Biochemist: A proline flanked by isoleucines sits in a loop of our target, a DUF3368 domain-containing protein.

The target sequence is: MISNTSPLILLSKLGKLAILKDLFNNITISKEVQEEVITPNRADAQTIQEAINQNWIKVKESKTKKDLGLGKGENSVILLAHEKKDTLIIDDAAGVKMARSLGIPILRTTSVFFLALKKNLINKEQTIKLLNKLIEEGYYIAPKHYTRLLDKLREK

The starting nanobody is: QVQLQESGGGSVQPGGSLTLSCAASGYDFSELVMGWFRQAPGKENEGVAAISLNGAFTTYADSVKGRFTISRDNAKDTVYLRMNSLKPEDTAIYYCASNLDGYLGFELFDYWGQGTQVTVSS

The predicted pose of the binder on its target:
Amino acid sequence: MISNTSPLILLSKLGKLAILKDLFNNITISKEVQEEVITPNRADAQTIQEAINQNWIKVKESKTKKDLGLGKGENSVILLAHEKKDTLIIDDAAGVKMARSLGIPILRTTSVFFLALKKNLINKEQTIKLLNKLIEEGYYIAPKHYTRLLDKLREK
Amino acid sequence: QVQLQESGGGSVQPGGSLTLSCAASGYDFSELVMGWFRQAPGKENEGVAAISLNGAFTTYADSVKGRFTISRDNAKDTVYLRMNSLKPEDTAIYYCASNLDGYLGFELFDYWGQGTQVTVSS
């Protein structure tokens, strides 16, 4: 399991970074993503740095150095996910489109919550609260997509 | 809305082969992760195989590894399951499934076909 920058920051801001450890035991990031998440002036950076120090967030570098026309973090984790044949946690529309064109399996941050719900790490009420907190943190969800997510909760 | 229709089910002798097909409609097939599930008599539904958007990534249940092959043809909006070396324990209703999330694991499949029966007996 490989993660881009924004899922880590969002989950850390929600106090839910540890969900990734509970679901996957460990995750991998690139050096470029590490640089992006380790901003000295943010509380979420300390939580992510501690996860790196505890070795459940692992830092690796892709062998391929191809320019995909994306930000450095996204570019690096797409190449790494492709090389490792692994799933990429990513939310940005351009990054998602690129990952999909390469056939890389993805998870969005919202999908992480549904996977956690399916594994009984969180309940339906907690899932709704986390989705709403994502929106409050500035995560964009199209209205039709939000309705579909709520419908999935009613069925589960 | 995604619509899925399985075909190719039937009866076959142990050691035989069968290929299932699933036609998709109502969504851009190139954006669907596709999978196959099965439910044997008296058992729970289980994931069999899944395939990524361009076919580059696949996953299989351990019980079918080396015997089953999932593939897709995005020009025909169709996913396939080629089943070789069939055993009586492969007898089940086989379901085509898809998800919009892009996740390859069996946990997040949302859209399901009607199922097709596969029977392996002498």
């Amino acid at each position: 399991m490989i993660s881009n920058t924004s899922p880590l920051i969002l989950l850390s801001k929600l106090g839910k970074l540890a969900i990734l450890k509970d679901l996957f035991n460990n995750i991998t990031i690139s050096k470029e993503v590490q640089e992006e998440v380790i901003t000295p002036n943010r509380a979420d950076a300390q939580t992510i740095q501690e996860a790196i120090n505890q070795n459940w967030i692992k830092v690796k570098e892709s062998k391929t150095k191809k320019d995909l026309g994306l930000g450095k973090g996204e570019n690096s984790v797409i190449l790494l996910a492709h090389e490792k044949k692994d799933t990429l946690i990513i939310d940005d529309a351009a990054g998602v489109k690129m990952a999909r064109s390469l056939g890389i399996p993805i998870l969005r941050t919202t999908s992480v919550f549904f996977l956690a719900l399916k594994k009984n790490l969180i309940n339906k009420e907690q899932t709704i609260k986390l989705l709403n907190k994502l929106i409050e943190e500035g995560y964009y969800i199209a209205p039709k997509h939000y309705t579909r997510l709520l419908d999935k909760l009613r069925e589960k | 809305q995604v619509q899925l229709q399985e075909s190719g089910g039937g009866s076959v002798q142990p050691g035989g082969s069968l290929t299932l097909s699933c036609a998709a409609s109502g969504y851009d097939f190139s954006e669907l992760v596709m999978g196959w599930f099965r439910q044997a008599p008296g058992k729970e539904n289980e994931g069999v195989a899944a395939i990524s958007l361009n076919g580059a990534f696949t996953t299989y249940a351990d019980s079918v590894k080396g015997r089953f092959t999932i593939s897709r043809d995005n020009a025909k909006d169709t996913v396939y399951l080629r089943m070789n070396s069939l055993k009586p324990e492969d007898t089940a209703i086989y379901y085509c499934a898809s998800n919009l999330d892009g996740y390859l694991g069996f946990e997040l499949f949302d859209y399901w076909g009607q199922g097709t029966q596969v029977t392996v007996s002498s």

How do they meet?

Structural biologist: Every structure and binding effect here is computed, not measured. Numbering runs sequentially along each chain, without an antibody scheme. That proline is target Pro105, and the binder's CDR2 and CDR3 both lie against it. CDR3 also reaches helical target residues, including Leu115, Arg148 and Lys152, while CDR1 meets target Arg100.

Biochemist: Suppose L104T and D110E are present. Does the nanobody become a poorer binder?

Structural biologist: No, it is predicted to be a better one. In CDR3, Thr104 rests on target Pro105 as leucine does. Binder Asp110 forms a salt bridge with target Lys152, and the longer Glu110 keeps it, packs against that lysine and also pairs with target Arg148. The extra reach may help, though the mutations aren't separated. Both enter the parent sequence, the best design so far.

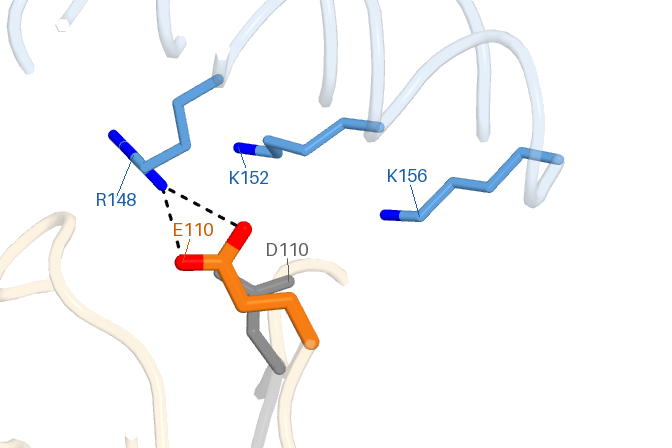
D110E is shown with the old side chain in gray, the new one in orange, and target Arg148, Lys152 and Lys156 in blue. Here and below, any dashes link polar atoms that lie close in one sampled model; only those that persist from model to model count as bonds in the text.

Biochemist: Help me understand how S52Y with D101E affects recognition.

Structural biologist: Predicted recognition suffers. In CDR2, Ser52 only grazes target Gly103, whereas Tyr52 covers target Gly103 to Pro105 and hydrogen-bonds to the Ile104 backbone. In CDR3, Glu101 keeps aspartate's salt bridge to target Lys152 and adds links to Ser111 and Arg148. But binder Phe57 loses target Gly103 and Ile104, and binder Thr104 loses Pro105, so the tyrosine may be displacing its neighbours.

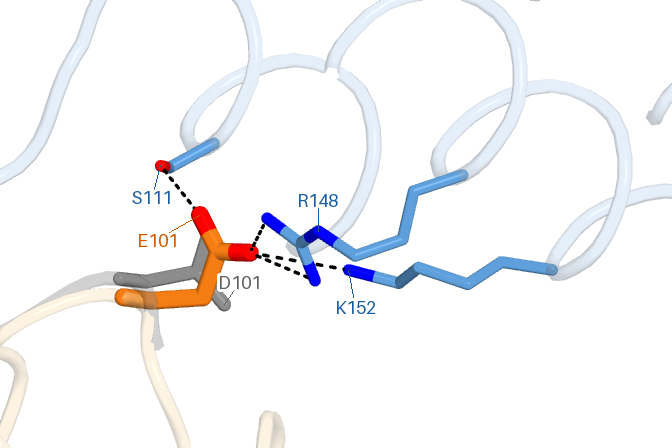
D101E is shown with target Ser111, Arg148 and Lys152.

Biochemist: Consider L100W with E110Y. Does that raise, lower or preserve binding?

Structural biologist: It lowers predicted binding sharply. In CDR3, Trp100 retains leucine's contacts with target Arg100 and Arg148 and adds His145. Binder Tyr110 still touches target Lys152, but the salt bridges to it and Arg148 are gone. Losing an acid beside these basic residues could be costly, as could the added bulk.

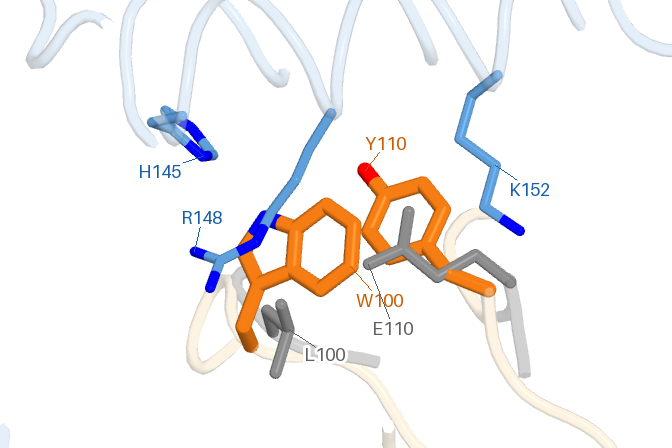
L100W and E110Y are shown with target His145, Arg148 and Lys152.

Biochemist: Suppose the variant carries N54T. Is it a poorer binder?

Structural biologist: No, a better one in the predictions. Asn54 in CDR2 merely brushes target Ser101, Leu102 and Gly103, while threonine settles against Gly103. Its short, branched side chain may suit the exposed backbone at a glycine. Although binder Glu110 lets go of target Lys152 in this model, N54T joins the parent sequence.

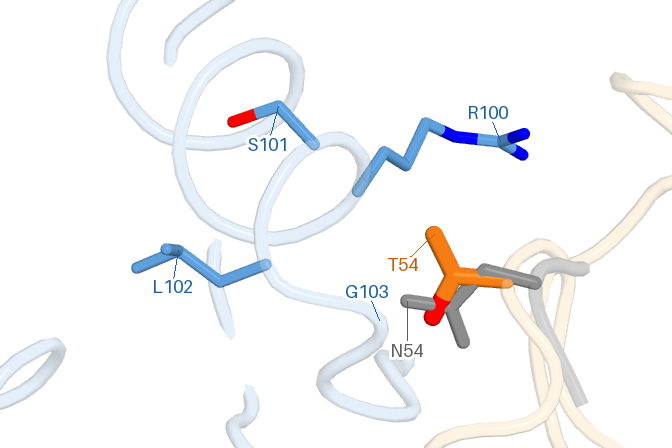
N54T is shown with target Arg100, Ser101, Leu102 and Gly103.

Biochemist: I wonder what Y103F and E107K do to recognition.

Structural biologist: It is predicted to suffer badly. In the parent's CDR3, Tyr103 lies against target Thr87, Leu107 and Leu115, and Glu107 touches target Leu115 and pairs with Lys119. The variant has no reliable placement, so its contacts are unknown. Putting lysine opposite lysine plausibly causes repulsion, but the missing tyrosine hydroxyl could matter too.

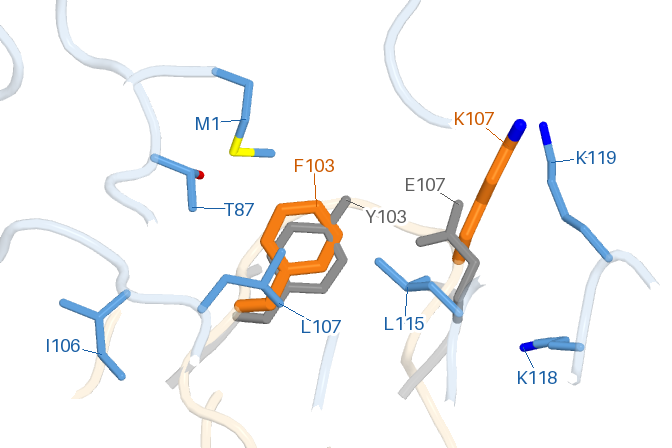
Y103F and E107K are shown with target residues including Thr87, Leu107, Leu115 and Lys119.

Biochemist: Consider F57T with L108I. Does binding rise, fall or hold?

Structural biologist: Computed binding falls steeply, and no dependable complex emerges. The parent's Phe57, in CDR2, spans target Lys85, Gly103, Ile104 and Pro105, while its Leu108, in CDR3, meets target Phe114 and Leu115. Threonine probably cannot cover what the ring covers, and isoleucine branches closer to the backbone than leucine. Either could contribute.

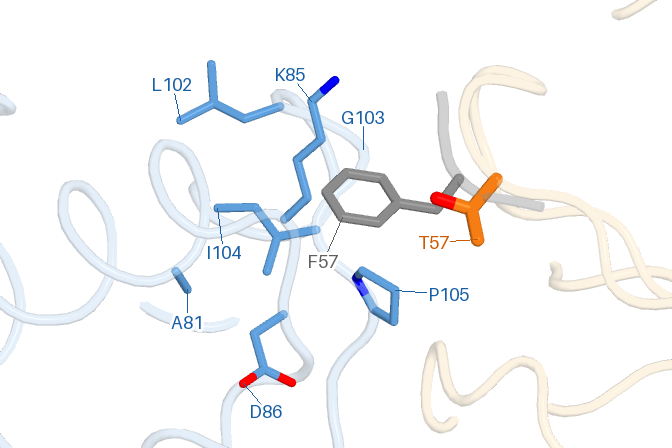
F57T is shown with target residues including Lys85, Gly103, Ile104 and Pro105.

Biochemist: Would L100E with L108Q make a poorer binder?

Structural biologist: Yes, a far poorer one is predicted, with no trustworthy pose. Binder Leu100 only skims target Arg100 and Arg148 in this parent, and an acid might seem welcome there. However, Gln108 puts a polar amide where leucine meets the hydrophobic target Phe114 and Leu115. That is a plausible cost, though the pair can't be disentangled.

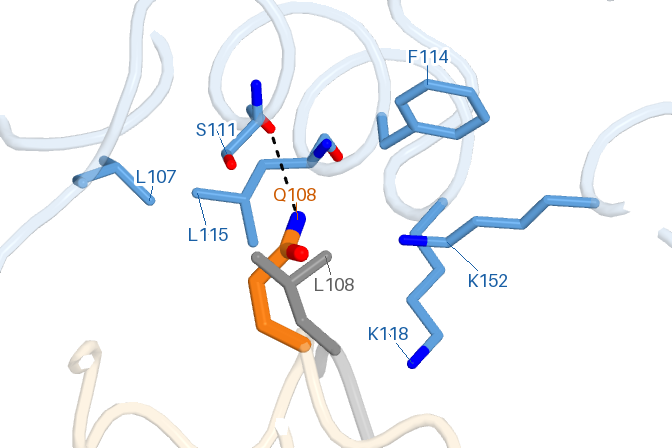
L108Q is shown with target residues including Ser111, Phe114 and Leu115.

Biochemist: How should I expect L53W and Y111F to affect recognition?

Structural biologist: Modelled recognition improves. Leu53 in CDR2 leans on target Arg100, and tryptophan's broad ring extends that contact to Ala99 and Ile106. Binder Glu31 now packs against that arginine instead of forming a salt bridge. In CDR3, Tyr111 hardly reaches target Arg148, and Phe111 makes no consistent contact. The contacts suggest the tryptophan helps, without isolating it. Both mutations pass into the parent sequence.

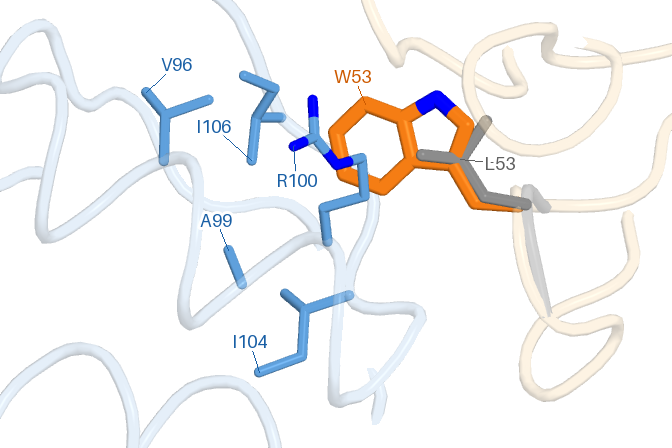
L53W is shown with target Val96, Ala99, Arg100, Ile104 and Ile106.

Biochemist: Take L100K with L108I. Is binding raised, lowered or preserved?

Structural biologist: Lowered, by prediction. Binder Leu100 now packs against target Arg148, whereas Lys100 only brushes target Arg108 and brings positive charge to a basic area. Binder Ile108 trades leucine's packing on target Phe114 and Leu115 for glancing contacts. Charge, shape or both may be responsible.

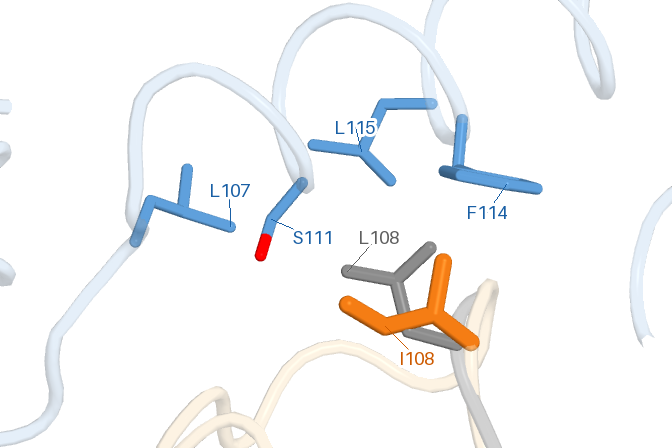
L108I is shown with target Leu107, Ser111, Phe114 and Leu115.

Biochemist: Suppose we have Y103R and T104I. Is that a poorer binder?

Structural biologist: Yes, it is expected to be much poorer, and it cannot be placed with confidence. Besides packing its ring, the parent's Tyr103 hydrogen-bonds backbone to backbone with target Ile106, while Thr104 touches target Pro105. A charged arginine probably suits target Leu107 and Leu115 poorly, although the isoleucine's share is unknown.

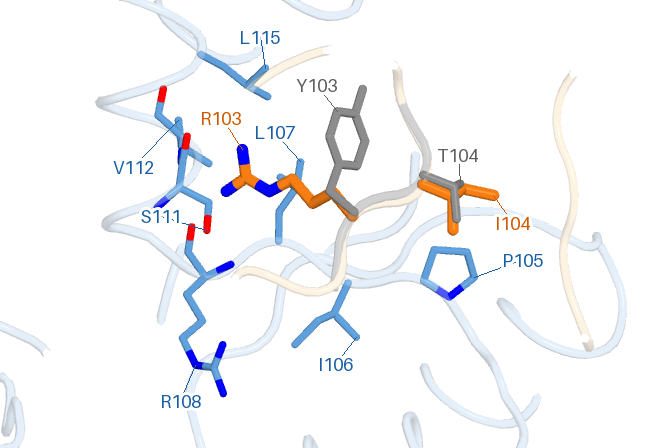
Y103R and T104I are laid onto the parent's pose, with target residues including Pro105, Ile106, Leu107 and Leu115.

Biochemist: I wonder how recognition responds to T54Y and G102D.

Structural biologist: It suffers greatly in the predictions, which give no convincing arrangement. The parent's Thr54 sits against target Gly103, and its Gly102, in CDR3, forms a main-chain hydrogen bond with target Ile106. Such a close approach may leave no room for aspartate, and tyrosine may be too large to replace threonine.

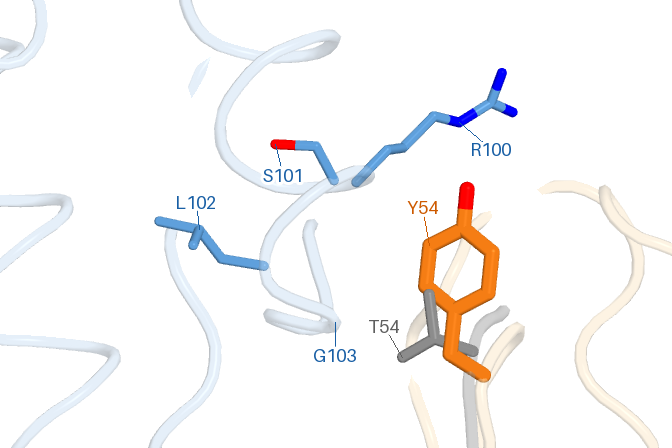
T54Y is shown with target Arg100, Ser101, Leu102 and Gly103.

Biochemist: Consider S30Y. Does it raise, lower or preserve binding?

Structural biologist: It roughly preserves predicted binding. Ser30 in CDR1 grazes target Arg100, and tyrosine packs against it. The contacts don't explain why that brings no clear gain. The parent sequence keeps serine.

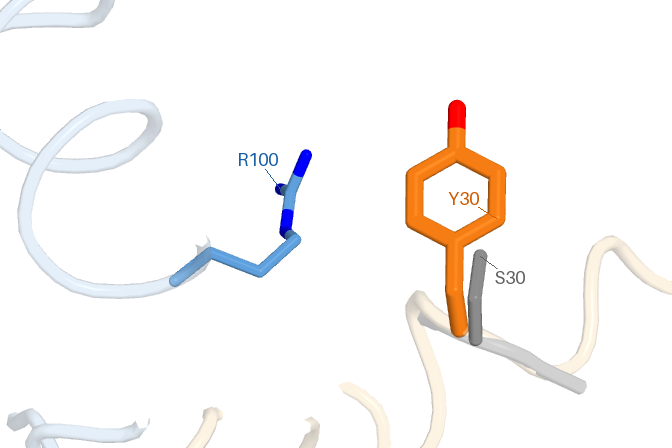
S30Y is shown with target Arg100.

Biochemist: If F57I and D101E are present, is the binder poorer?

Structural biologist: Yes, far poorer as modelled. Binder Ile57 keeps target Lys85 and Pro105 but loses Gly103 and Ile104. Binder Glu101 retains aspartate's links to target Ser111 and Lys152, adding a salt bridge to Arg148 and a backbone hydrogen bond to Arg108. In both variants with D101E, its new polar contacts seem unable to offset lost packing at binder position 57, though glutamate itself might be unfavorable.

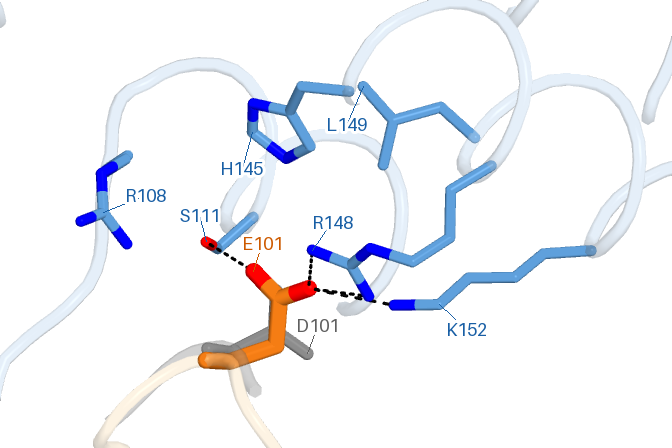
D101E is shown with target residues including Arg108, Ser111, Arg148 and Lys152.

Biochemist: Help me understand the effect of Y103P on recognition.

Structural biologist: Predicted recognition suffers severely. Binder Pro103 touches target Pro105 but gives up tyrosine's packing on Thr87, Leu107 and Leu115. The backbone bond to target Ile106 also goes, consistent with proline lacking an amide hydrogen. Elsewhere, binder Trp53 loses target Ala99, binder Thr104 loses Pro105, and binder Asp101 switches from target Lys152 to Arg108. A new salt bridge from binder Glu107 to target Lys118 apparently cannot compensate.

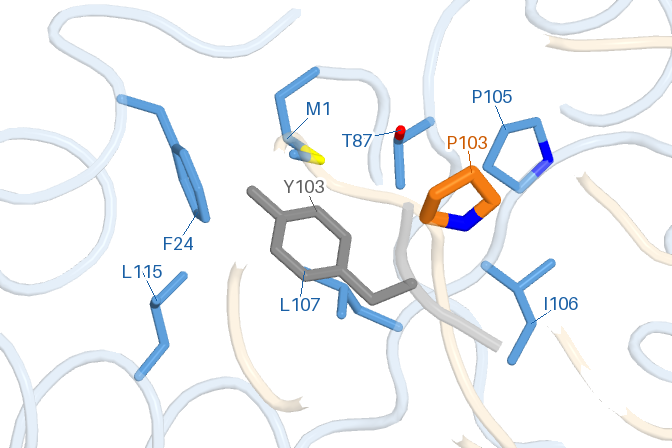
Y103P is shown with target residues including Thr87, Pro105, Ile106, Leu107 and Leu115.

Biochemist: Consider S52L with G102I. Does binding rise, fall or hold?

Structural biologist: It is predicted to fall a long way, leaving no reliable pose. In the parent, Ser52 hydrogen-bonds to the backbone of target Gly103, and Gly102 to that of target Ile106. Leucine has no hydroxyl to offer, and isoleucine may push the backbones apart. Every variant that enlarges either position fares worse, but each carries another mutation too.

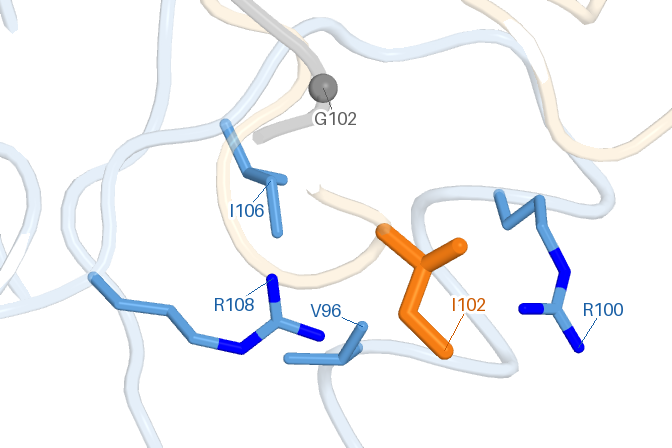
G102I is laid onto the parent's pose, with target Val96, Arg100, Ile106 and Arg108.

Biochemist: Which design comes out best overall?

Structural biologist: The one carrying L53W, N54T, L104T, D110E and Y111F. It is predicted to bind far better than the start, with a confidently modelled interface.

Its sequence is: QVQLQESGGGSVQPGGSLTLSCAASGYDFSELVMGWFRQAPGKENEGVAAISWTGAFTTYADSVKGRFTISRDNAKDTVYLRMNSLKPEDTAIYYCASNLDGYTGFELFEFWGQGTQVTVSS

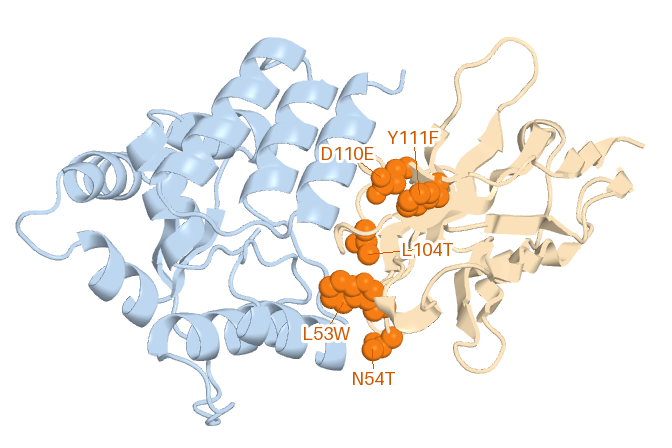
The whole final complex is shown with the target in pale blue, the binder in pale orange and the side chains that differ from the start as orange spheres.

Biochemist: So what does this target want from a binder?

Structural biologist: The predictions favor close coverage of the target loop from Gly103 to Leu107. Binder Gly102 and Tyr103 pair with its backbone, the rings of Trp53, Phe57 and Tyr103 pack around it, and the compact Ser52, Thr54 and Thr104 fit alongside. On the target's helices, they favor binder Leu108 against Phe114 and Leu115, binder Leu100 against Arg148, and acids at binder positions 101, 107 and 110 facing Lys152, Lys119 and Arg148, respectively.

The clearest thing to avoid is proline at binder position 103. Paired mutations also argue, less directly, against bulk at 52 or 102, losing the ring at 57, replacing the leucines at 100 and 108, and removing acids or adding positive charge opposite the basic residues. Extra contacts alone don't ensure better predicted binding, especially when they cost packing on the target loop.